Nanobody variants against a winged helix-turn-helix protein

The target is a winged helix-turn-helix domain-containing protein from Pseudomonadota.

Target sequence: MNTRLHLARARRAWPILVRAAARRSPLTYGELTAKMGLHWRAAGWFLGVIQRHCAASGEPRLQAFAVNKQTRRPGKGYAGKRGARAHEKELDRVRAHRWSKKAPF

Starting nanobody, numbered sequentially along the chain: ELQLVESGGGLVQAGGSLTVSCAASGFTFSNYLMGWSRQAPGKERELVAGISFYGSAEEADTVKGRFTISRDNAKNTLYLQMNSLKPEDTAMYYCARIDIVVKTPSPVDYWGQGTQVTVSG

This is the structural model for those sequences.
């Protein structure tokens, strides 16, 4: 298990997602990983780190701005409700929140 | 209250297959990376498989291609399918909750009581 790698990747993904939230423009898992030079299969690990952090800190789910290409909603591992209305509410909470530009972990 | 309960262990012939399961309760299962650790007699625990909440799996080199980790977030259950079992796979197998954001040298912050897997030659 390469836990240091997944943590480092989560730190890189954090500002990308904060910027996506500021632009009101979710990224597909493919777009996010492409910005990081990674294959799309890598996203589950580093988004998992972000999901765990946001849950522990009580912050909105920043990872809600990473979505499946086909549905434009989060995939099965997303901890929030995946329905379109629930997802839009979470996107609103993320946009309204004041984010550190640098990962807090 | 927080519980990880493993089951499905047993005695298996070399070359055989076995599935172990872990029922999780007392926490939001979908918020955590999960894994399987094992401890053979006289050895340290080693994390042999991990899985993200999005279903991406990572296996240790010693079991890659033979073991498959999976999860069902709706049922709060973690699985390990073990194929092509070898005597050196004999160990106590522990469900592990992983939290690599929080502190400690080990990424595992909680384990269950374990289920014994014994592989006879």

All structures and binding changes here are computed predictions of each variant's interface, not measurements.

Trial 1. Ser52Thr + Ala57Trp + Glu58Leu, in the binder's CDR2, is predicted to be harmful relative to the starting design, which remains the baseline. Ser52 originally lies against target Gly44 and Trp45, Ala57 grazes Trp45, and Glu58 touches target Met1 and Trp45 while hydrogen-bonding to His6. Leucine's side chain cannot make that bond, and the added bulk may crowd Trp45, but the variant has no reliable pose to confirm either cause.

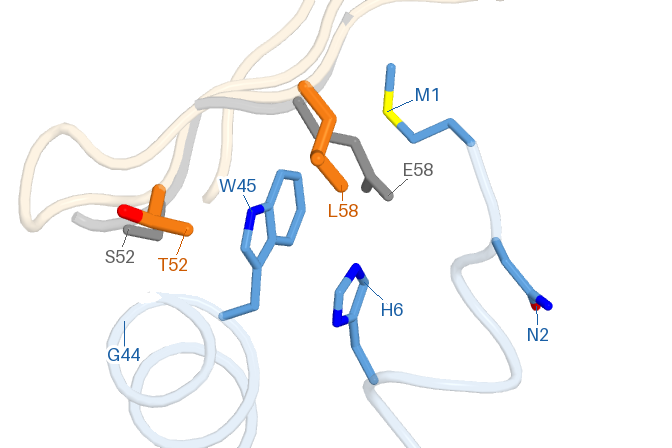
Glu58Leu and Ser52Thr, with old side chains in gray, new ones in orange, and target Met1, His6, Gly44 and Trp45 in blue. Here and below, any dashes link polar atoms that lie close in one sampled model; the description keeps to bonds found in a majority of the models.

Trial 2. Tyr32Ala leaves predicted binding about unchanged and is not kept. This CDR1 tyrosine rests against target Arg52 and hydrogen-bonds to it, whereas alanine makes no lasting contact. Elsewhere, binder Leu33 gains target Gly48, while CDR3 loses some packing with target Leu7 and Val49. The tyrosine appears dispensable despite its hydrogen bond.

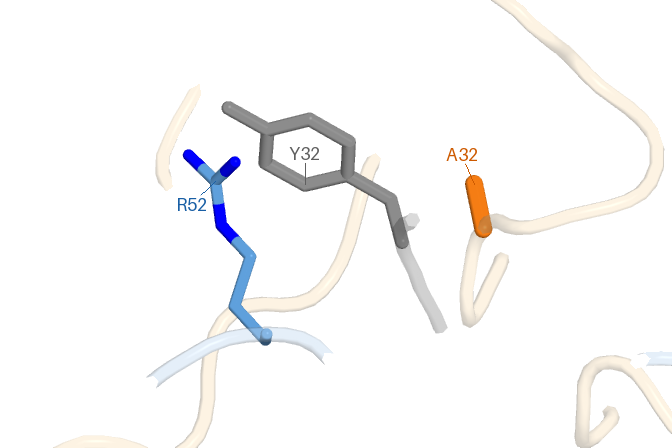
Tyr32Ala beside target Arg52.

Trial 3. Val102Ser is predicted to be harmless but no improvement, so the baseline stands. Neither side chain at this CDR3 position steadily touches the target, which probably explains why a polar group can replace a hydrophobic one.

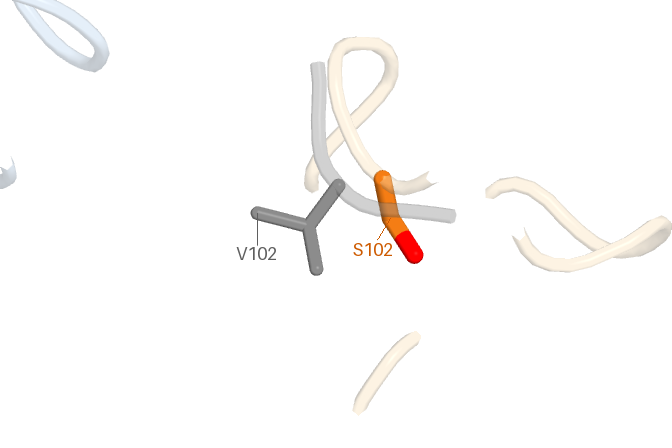
Val102Ser, with no target residue near enough to draw.

Trial 4. Ser52Phe + Tyr54Leu + Ser56Tyr + Asp99Arg is expected to give a weaker binder and is set aside. In the baseline, Tyr54 contacts target Tyr29, Gly44, Leu47 and Gly77, Ser56 hydrogen-bonds to the backbone of target Arg41, and Asp99 forms a salt bridge with target Arg52. The variant cannot be placed confidently. Plausibly, aromatic rings overfill the serine sites, or the new arginine repels Arg52.

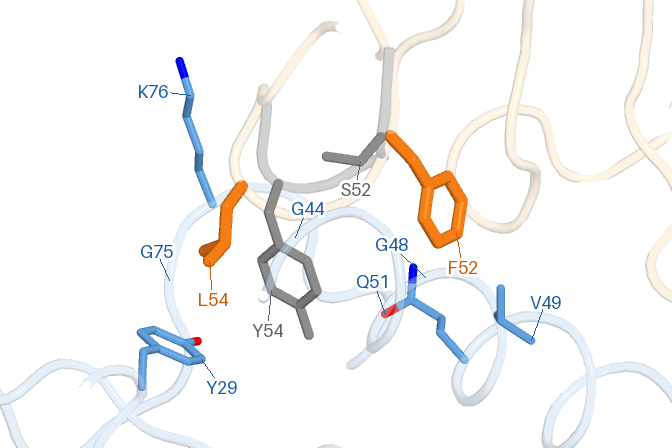
Tyr54Leu and Ser52Phe with target Tyr29, Gly44, Gly48 and Gln51.

Trial 5. The predicted effect of Leu33Tyr + Ser52Phe + Tyr54Asn + Ile98Arg is negative, and none of it carries forward. Binder Leu33 and Ser52 both lean on target Trp45 in the baseline, while Ile98 has no steady partner. Larger rings may not fit around that tryptophan, though the new pose is too uncertain to tell.

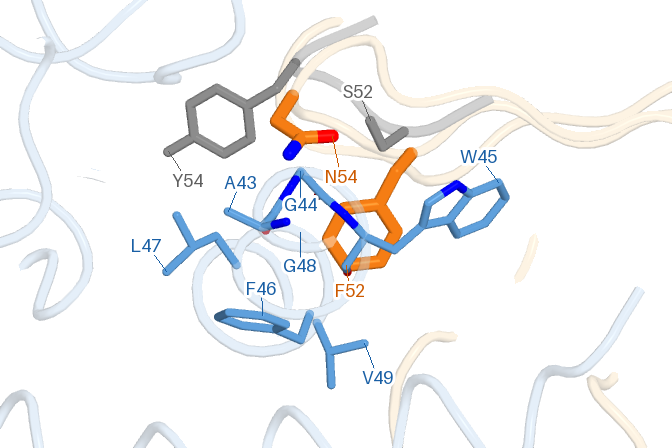
Tyr54Asn and Ser52Phe overlaid on the baseline pose, with target Ala43 through Val49.

Trial 6. Ser52Phe + Tyr54Asn + Val101Asp + Pro107Ala is computed to be unfavorable and is dropped. Binder Val101 normally meets target Val49 and Phe105, and binder Pro107 meets target Thr3. No dependable pose emerges, but a carboxylate would probably suit the valine's hydrophobic surroundings poorly. Ser52Phe is shared with the previous two trials, making it a suspect without isolating it.

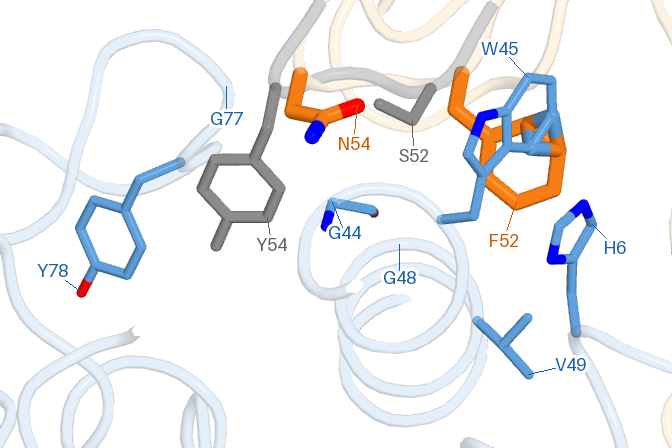
Tyr54Asn and Ser52Phe with target Gly44, Trp45, Gly48 and Gly77.

Trial 7. With Tyr32Met + Phe53Tyr + Glu58Gly, predicted binding is reduced and the baseline holds. The edits remove the side chains that hydrogen-bond to target Arg52 and His6, and add a hydroxyl to a ring lying against target Leu47, Gly48, Gln51 and Gly77. The resulting contacts are unresolved. Since binder Tyr32 is dispensable in trial 2, the other two edits seem likelier causes.

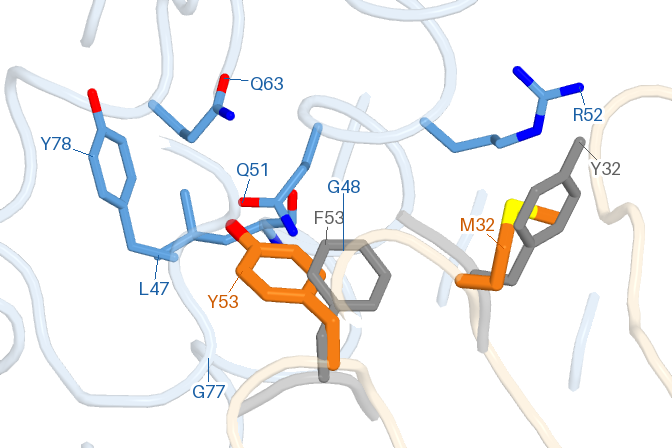
Phe53Tyr and Tyr32Met overlaid on the baseline pose, with target Leu47, Gln51, Arg52 and Gly77.

Trial 8. Ile51Leu + Tyr54Arg + Glu58Ala + Asp99Lys is predicted to be harmful and is not adopted. Binder Ile51 only brushes target Trp45, but the two acids supply the bond to target His6 and the salt bridge to target Arg52. Losing them while adding positive charge could explain the result, though there is no trustworthy pose to inspect.

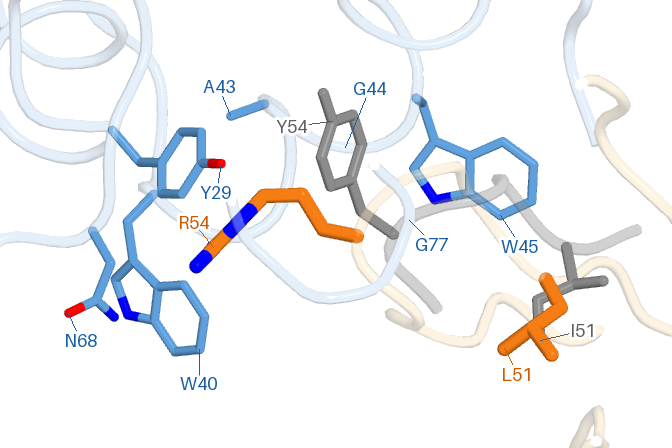
Tyr54Arg and Ile51Leu with target Tyr29, Gly44, Trp45 and Gly77.

Trial 9. Ser30Thr + Leu33Gln + Tyr54Asn is predicted to be helpful and becomes the baseline. Thr30 keeps a backbone hydrogen bond to target Gln51 and adds packing against Ala79. Gln33 stays on target Trp45, hydrogen-bonds to its backbone and reaches Gly48. Binder Ser52 also gains a bond to the backbone of target Gly44, although Ser56 loses its bond to target Arg41. Asn54 gives up nearly all the tyrosine's packing, so the new contacts may together outweigh the losses.

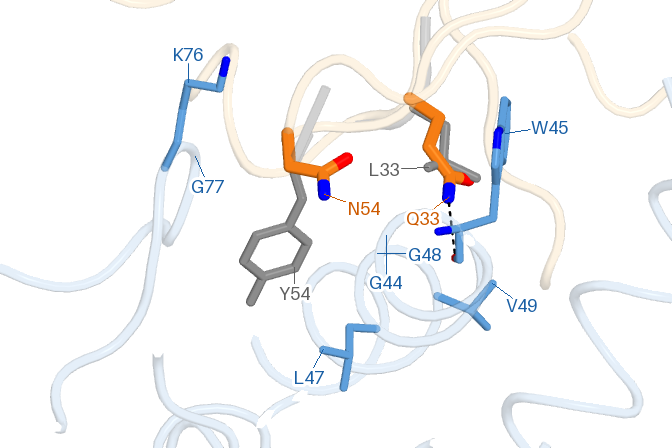
Tyr54Asn and Leu33Gln with target Gly44, Trp45, Gly48 and Gly77.

Trial 10. Phe53Asn greatly improves predicted binding and is carried forward. The phenylalanine spreads across target Gly44, Leu47, Gly48, Gln51, Gly77 and Tyr78. Asparagine retains only Gly77, which binder Thr30 now touches too. These contacts do not explain so large a gain; perhaps the ring fits awkwardly where a small polar group sits easily.

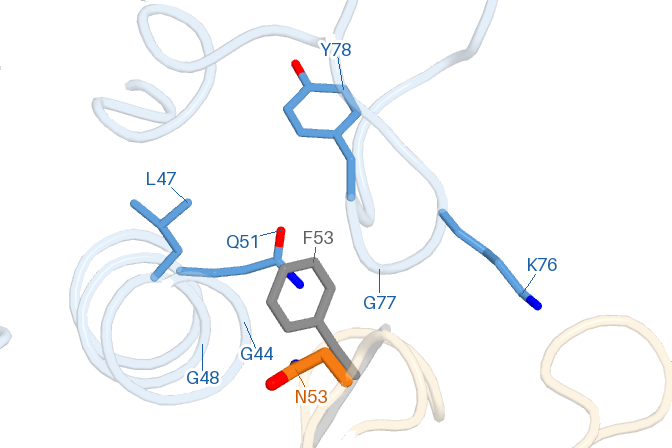
Phe53Asn with target Leu47, Gly48, Gln51, Gly77 and Tyr78.

Trial 11. Asn31Asp + Tyr32Leu + Gly50Tyr is expected to make a far weaker binder and is discarded. In the baseline, Asn31 skims the target around Gln51 and Ala55, Tyr32 bonds to target Arg52, and Gly50 just reaches target Trp45. There may be no room for a ring in place of that glycine, but the variant's placement is uncertain.

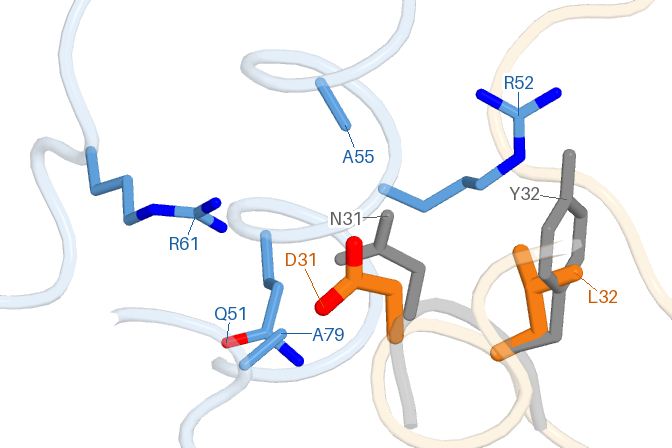
Asn31Asp and Tyr32Leu overlaid on the baseline pose, with target Gln51, Arg52, Ala55 and Arg61.

Trial 12. Gly50Ile + Ile51Pro + Ile100Thr has a strongly negative predicted effect, leaving the baseline in place. Binder Ile100 nestles among target Thr3, His6, Leu7, Trp45 and Val49, a largely hydrophobic site that the smaller, polar threonine may fill poorly. The other edits, near target Trp45, could distort the start of CDR2. No reliable structure distinguishes these possibilities.

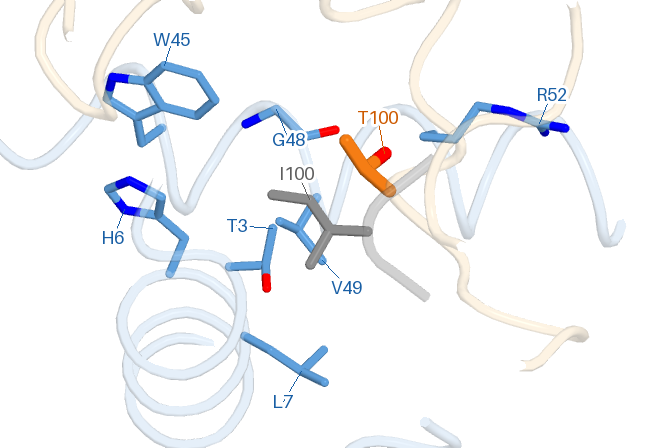
Ile100Thr overlaid on the baseline pose, with target Thr3, His6, Leu7, Trp45 and Val49.

Trial 13. Tyr32Asp + Asn53Gln + Glu58Ser + Val101Phe is computed to be highly unfavorable and is not retained. Baseline Glu58 hydrogen-bonds to target His6 and the backbone of Asn2, a reach serine probably lacks. Binder Val101 already touches target Phe105, so a ring could crowd that site. Both ideas are tentative without a confident model of the complex.

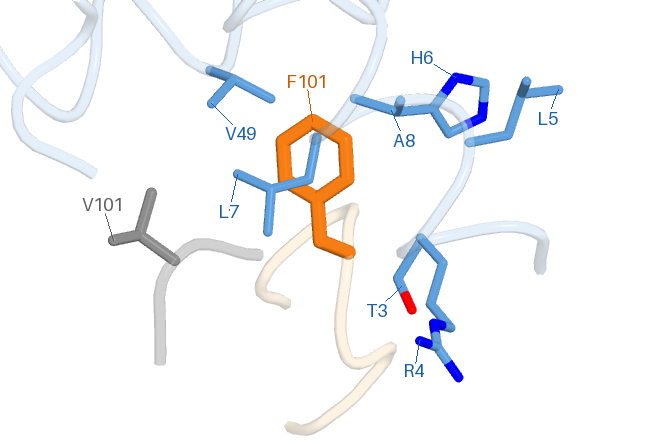
Val101Phe overlaid on the baseline pose, with target Thr3 through Ala8 and Val49.

Trial 14. Gln33Ser + Asn54His + Asp99Trp + Ile100Gln sharply reduces predicted binding, so the baseline stays. The set shortens the side chain bonded to target Trp45, removes the charge paired with target Arg52, and puts an amide at the position facing target Leu7 and Val49. Any of these could matter, and the new contacts cannot be reliably modelled.

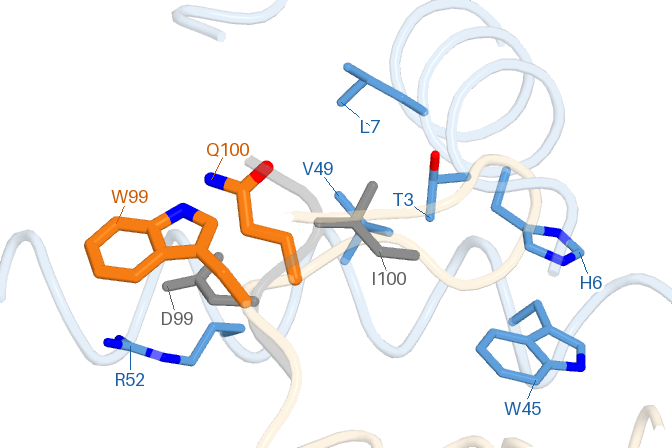
Ile100Gln and Asp99Trp overlaid on the baseline pose, with target Leu7, Trp45, Val49 and Arg52.

Trial 15. Asn54Glu is predicted to be harmful and is left out. Asparagine lightly touches target Gly44, Lys76 and Gly77, whereas glutamate settles against Gly44 without forming a salt bridge to Lys76. An unpaired charge near the target helix may cost more than the added contact returns.

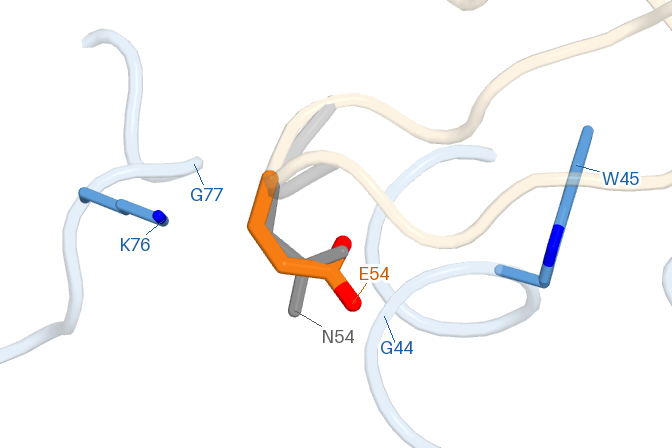
Asn54Glu with target Gly44, Trp45, Lys76 and Gly77.

Trial 16. Tyr32Ala + Gln33Leu + Asn54Tyr + Val102Ser is expected to give a stronger binder and becomes the baseline. Leu33 trades a hydrogen bond for packing across target Trp45, Gly48, Val49 and Arg52. Tyr54 covers target Gly44, Leu47, Gly48, Gln51, Gly77 and Tyr78, the patch binder Phe53 occupies before trial 10, which suggests it suits a single ring. Binder Ser52 and Asn53 gain hydrogen bonds to the backbones of target Gly44 and Gly48, respectively. Ala32 and Ser102 make no steady contact and are neutral alone in the starting design, so the gain probably comes from positions 33 and 54.

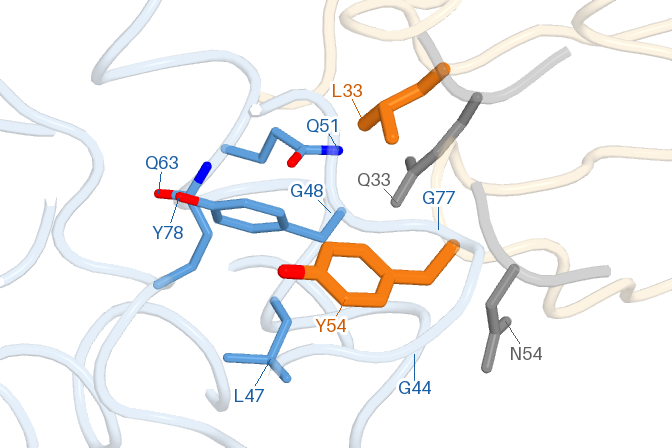
Asn54Tyr and Gln33Leu with target Gly44, Leu47, Gly48, Gln51 and Tyr78.

Trial 17. The predicted effect of Pro107Ala is positive, and the edit is kept. Both residues sit against target Thr3, so the contacts offer no explanation. Removing proline's backbone constraint might let CDR3 settle more comfortably.

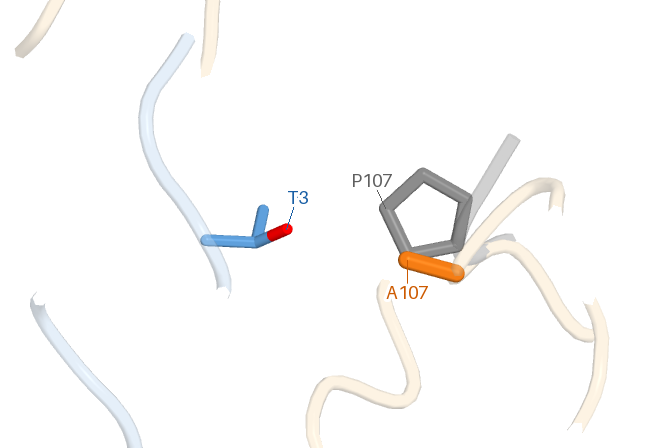
Pro107Ala beside target Thr3.

Trial 18. Ala57Arg leaves predicted binding essentially unchanged and is not carried forward. Either residue only grazes target Trp45, suggesting that arginine's charge stays in solvent. Binder Glu58 and Ile100 pick up packing against that tryptophan, to no clear benefit.

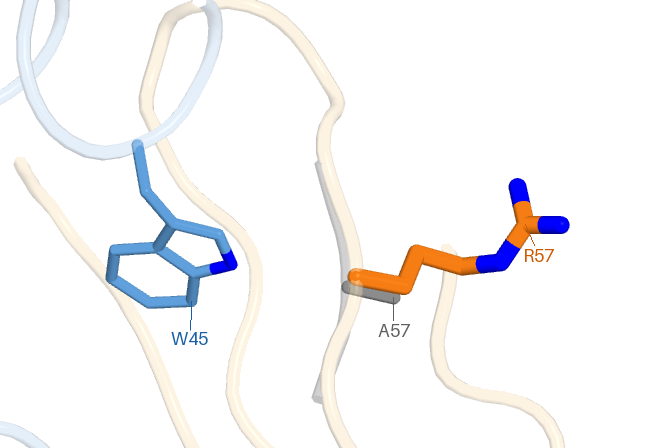
Ala57Arg beside target Trp45.

Trial 19. Asn53Ser is computed to be unfavorable, so asparagine stays. In this baseline it lies against target Gly48 and Gln51, hydrogen-bonding to Gln51 and to the Gly48 backbone. Serine keeps only the Gln51 bond, and binder Leu33 loses its packing with target Arg52. Serine is probably too short to bridge both partners as the amide does.

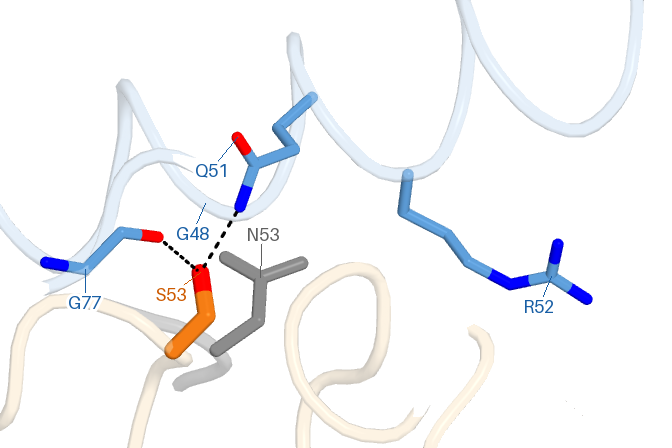
Asn53Ser with target Gly48, Gln51, Arg52 and Gly77.

The best design overall is that of trial 17, expected to be a far stronger binder than the start and modelled with a confident interface. Its net edits are Ser30Thr + Tyr32Ala + Phe53Asn + Val102Ser + Pro107Ala.

Final sequence: ELQLVESGGGLVQAGGSLTVSCAASGFTFTNALMGWSRQAPGKERELVAGISNYGSAEEADTVKGRFTISRDNAKNTLYLQMNSLKPEDTAMYYCARIDIVSKTPSAVDYWGQGTQVTVSG

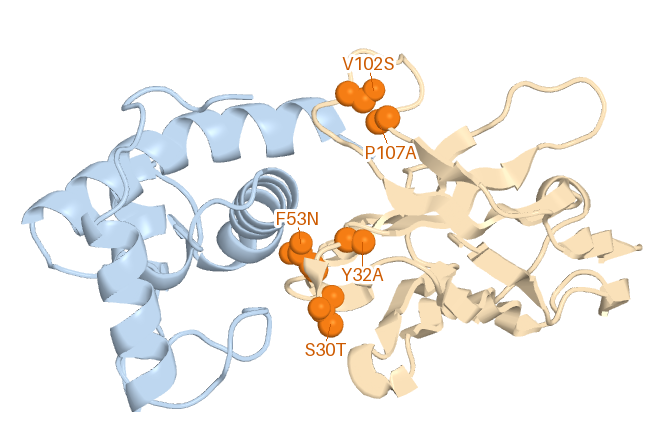
The whole final complex, with the target pale blue, the binder pale orange and side chains that differ from the start as orange spheres.

The predictions favor a binder that fits closely along the target helix from Gly44 to Arg52, where glycines leave the backbone accessible. In CDR2, that means small Ser52 and Ser56 beside target Gly44 and Trp45, Asn53 bonding to target Gly48 and Gln51, and aromatic Tyr54 reaching the target loop at Gly77 and Tyr78. Asn53 has the most direct support, outranking both phenylalanine and serine in single edits.

Around this core, the favored design uses aliphatic Leu33 against the same helix, and Ile100 and Val101 against the hydrophobic patch of target Leu7, Val49 and Phe105. Acidic Glu58 and Asp99 pair with target His6 and Arg52, respectively. These preferences rest on modelled contacts and combined edits, so they are less certain. Alanine is preferred to proline at binder position 107, while positions 32, 57 and 102 tolerate the single edits tried. The predictions argue against glutamate at binder position 54 and, more tentatively, against bulk at 50 or 52, polar residues at 100 or 101, and loss of either acid.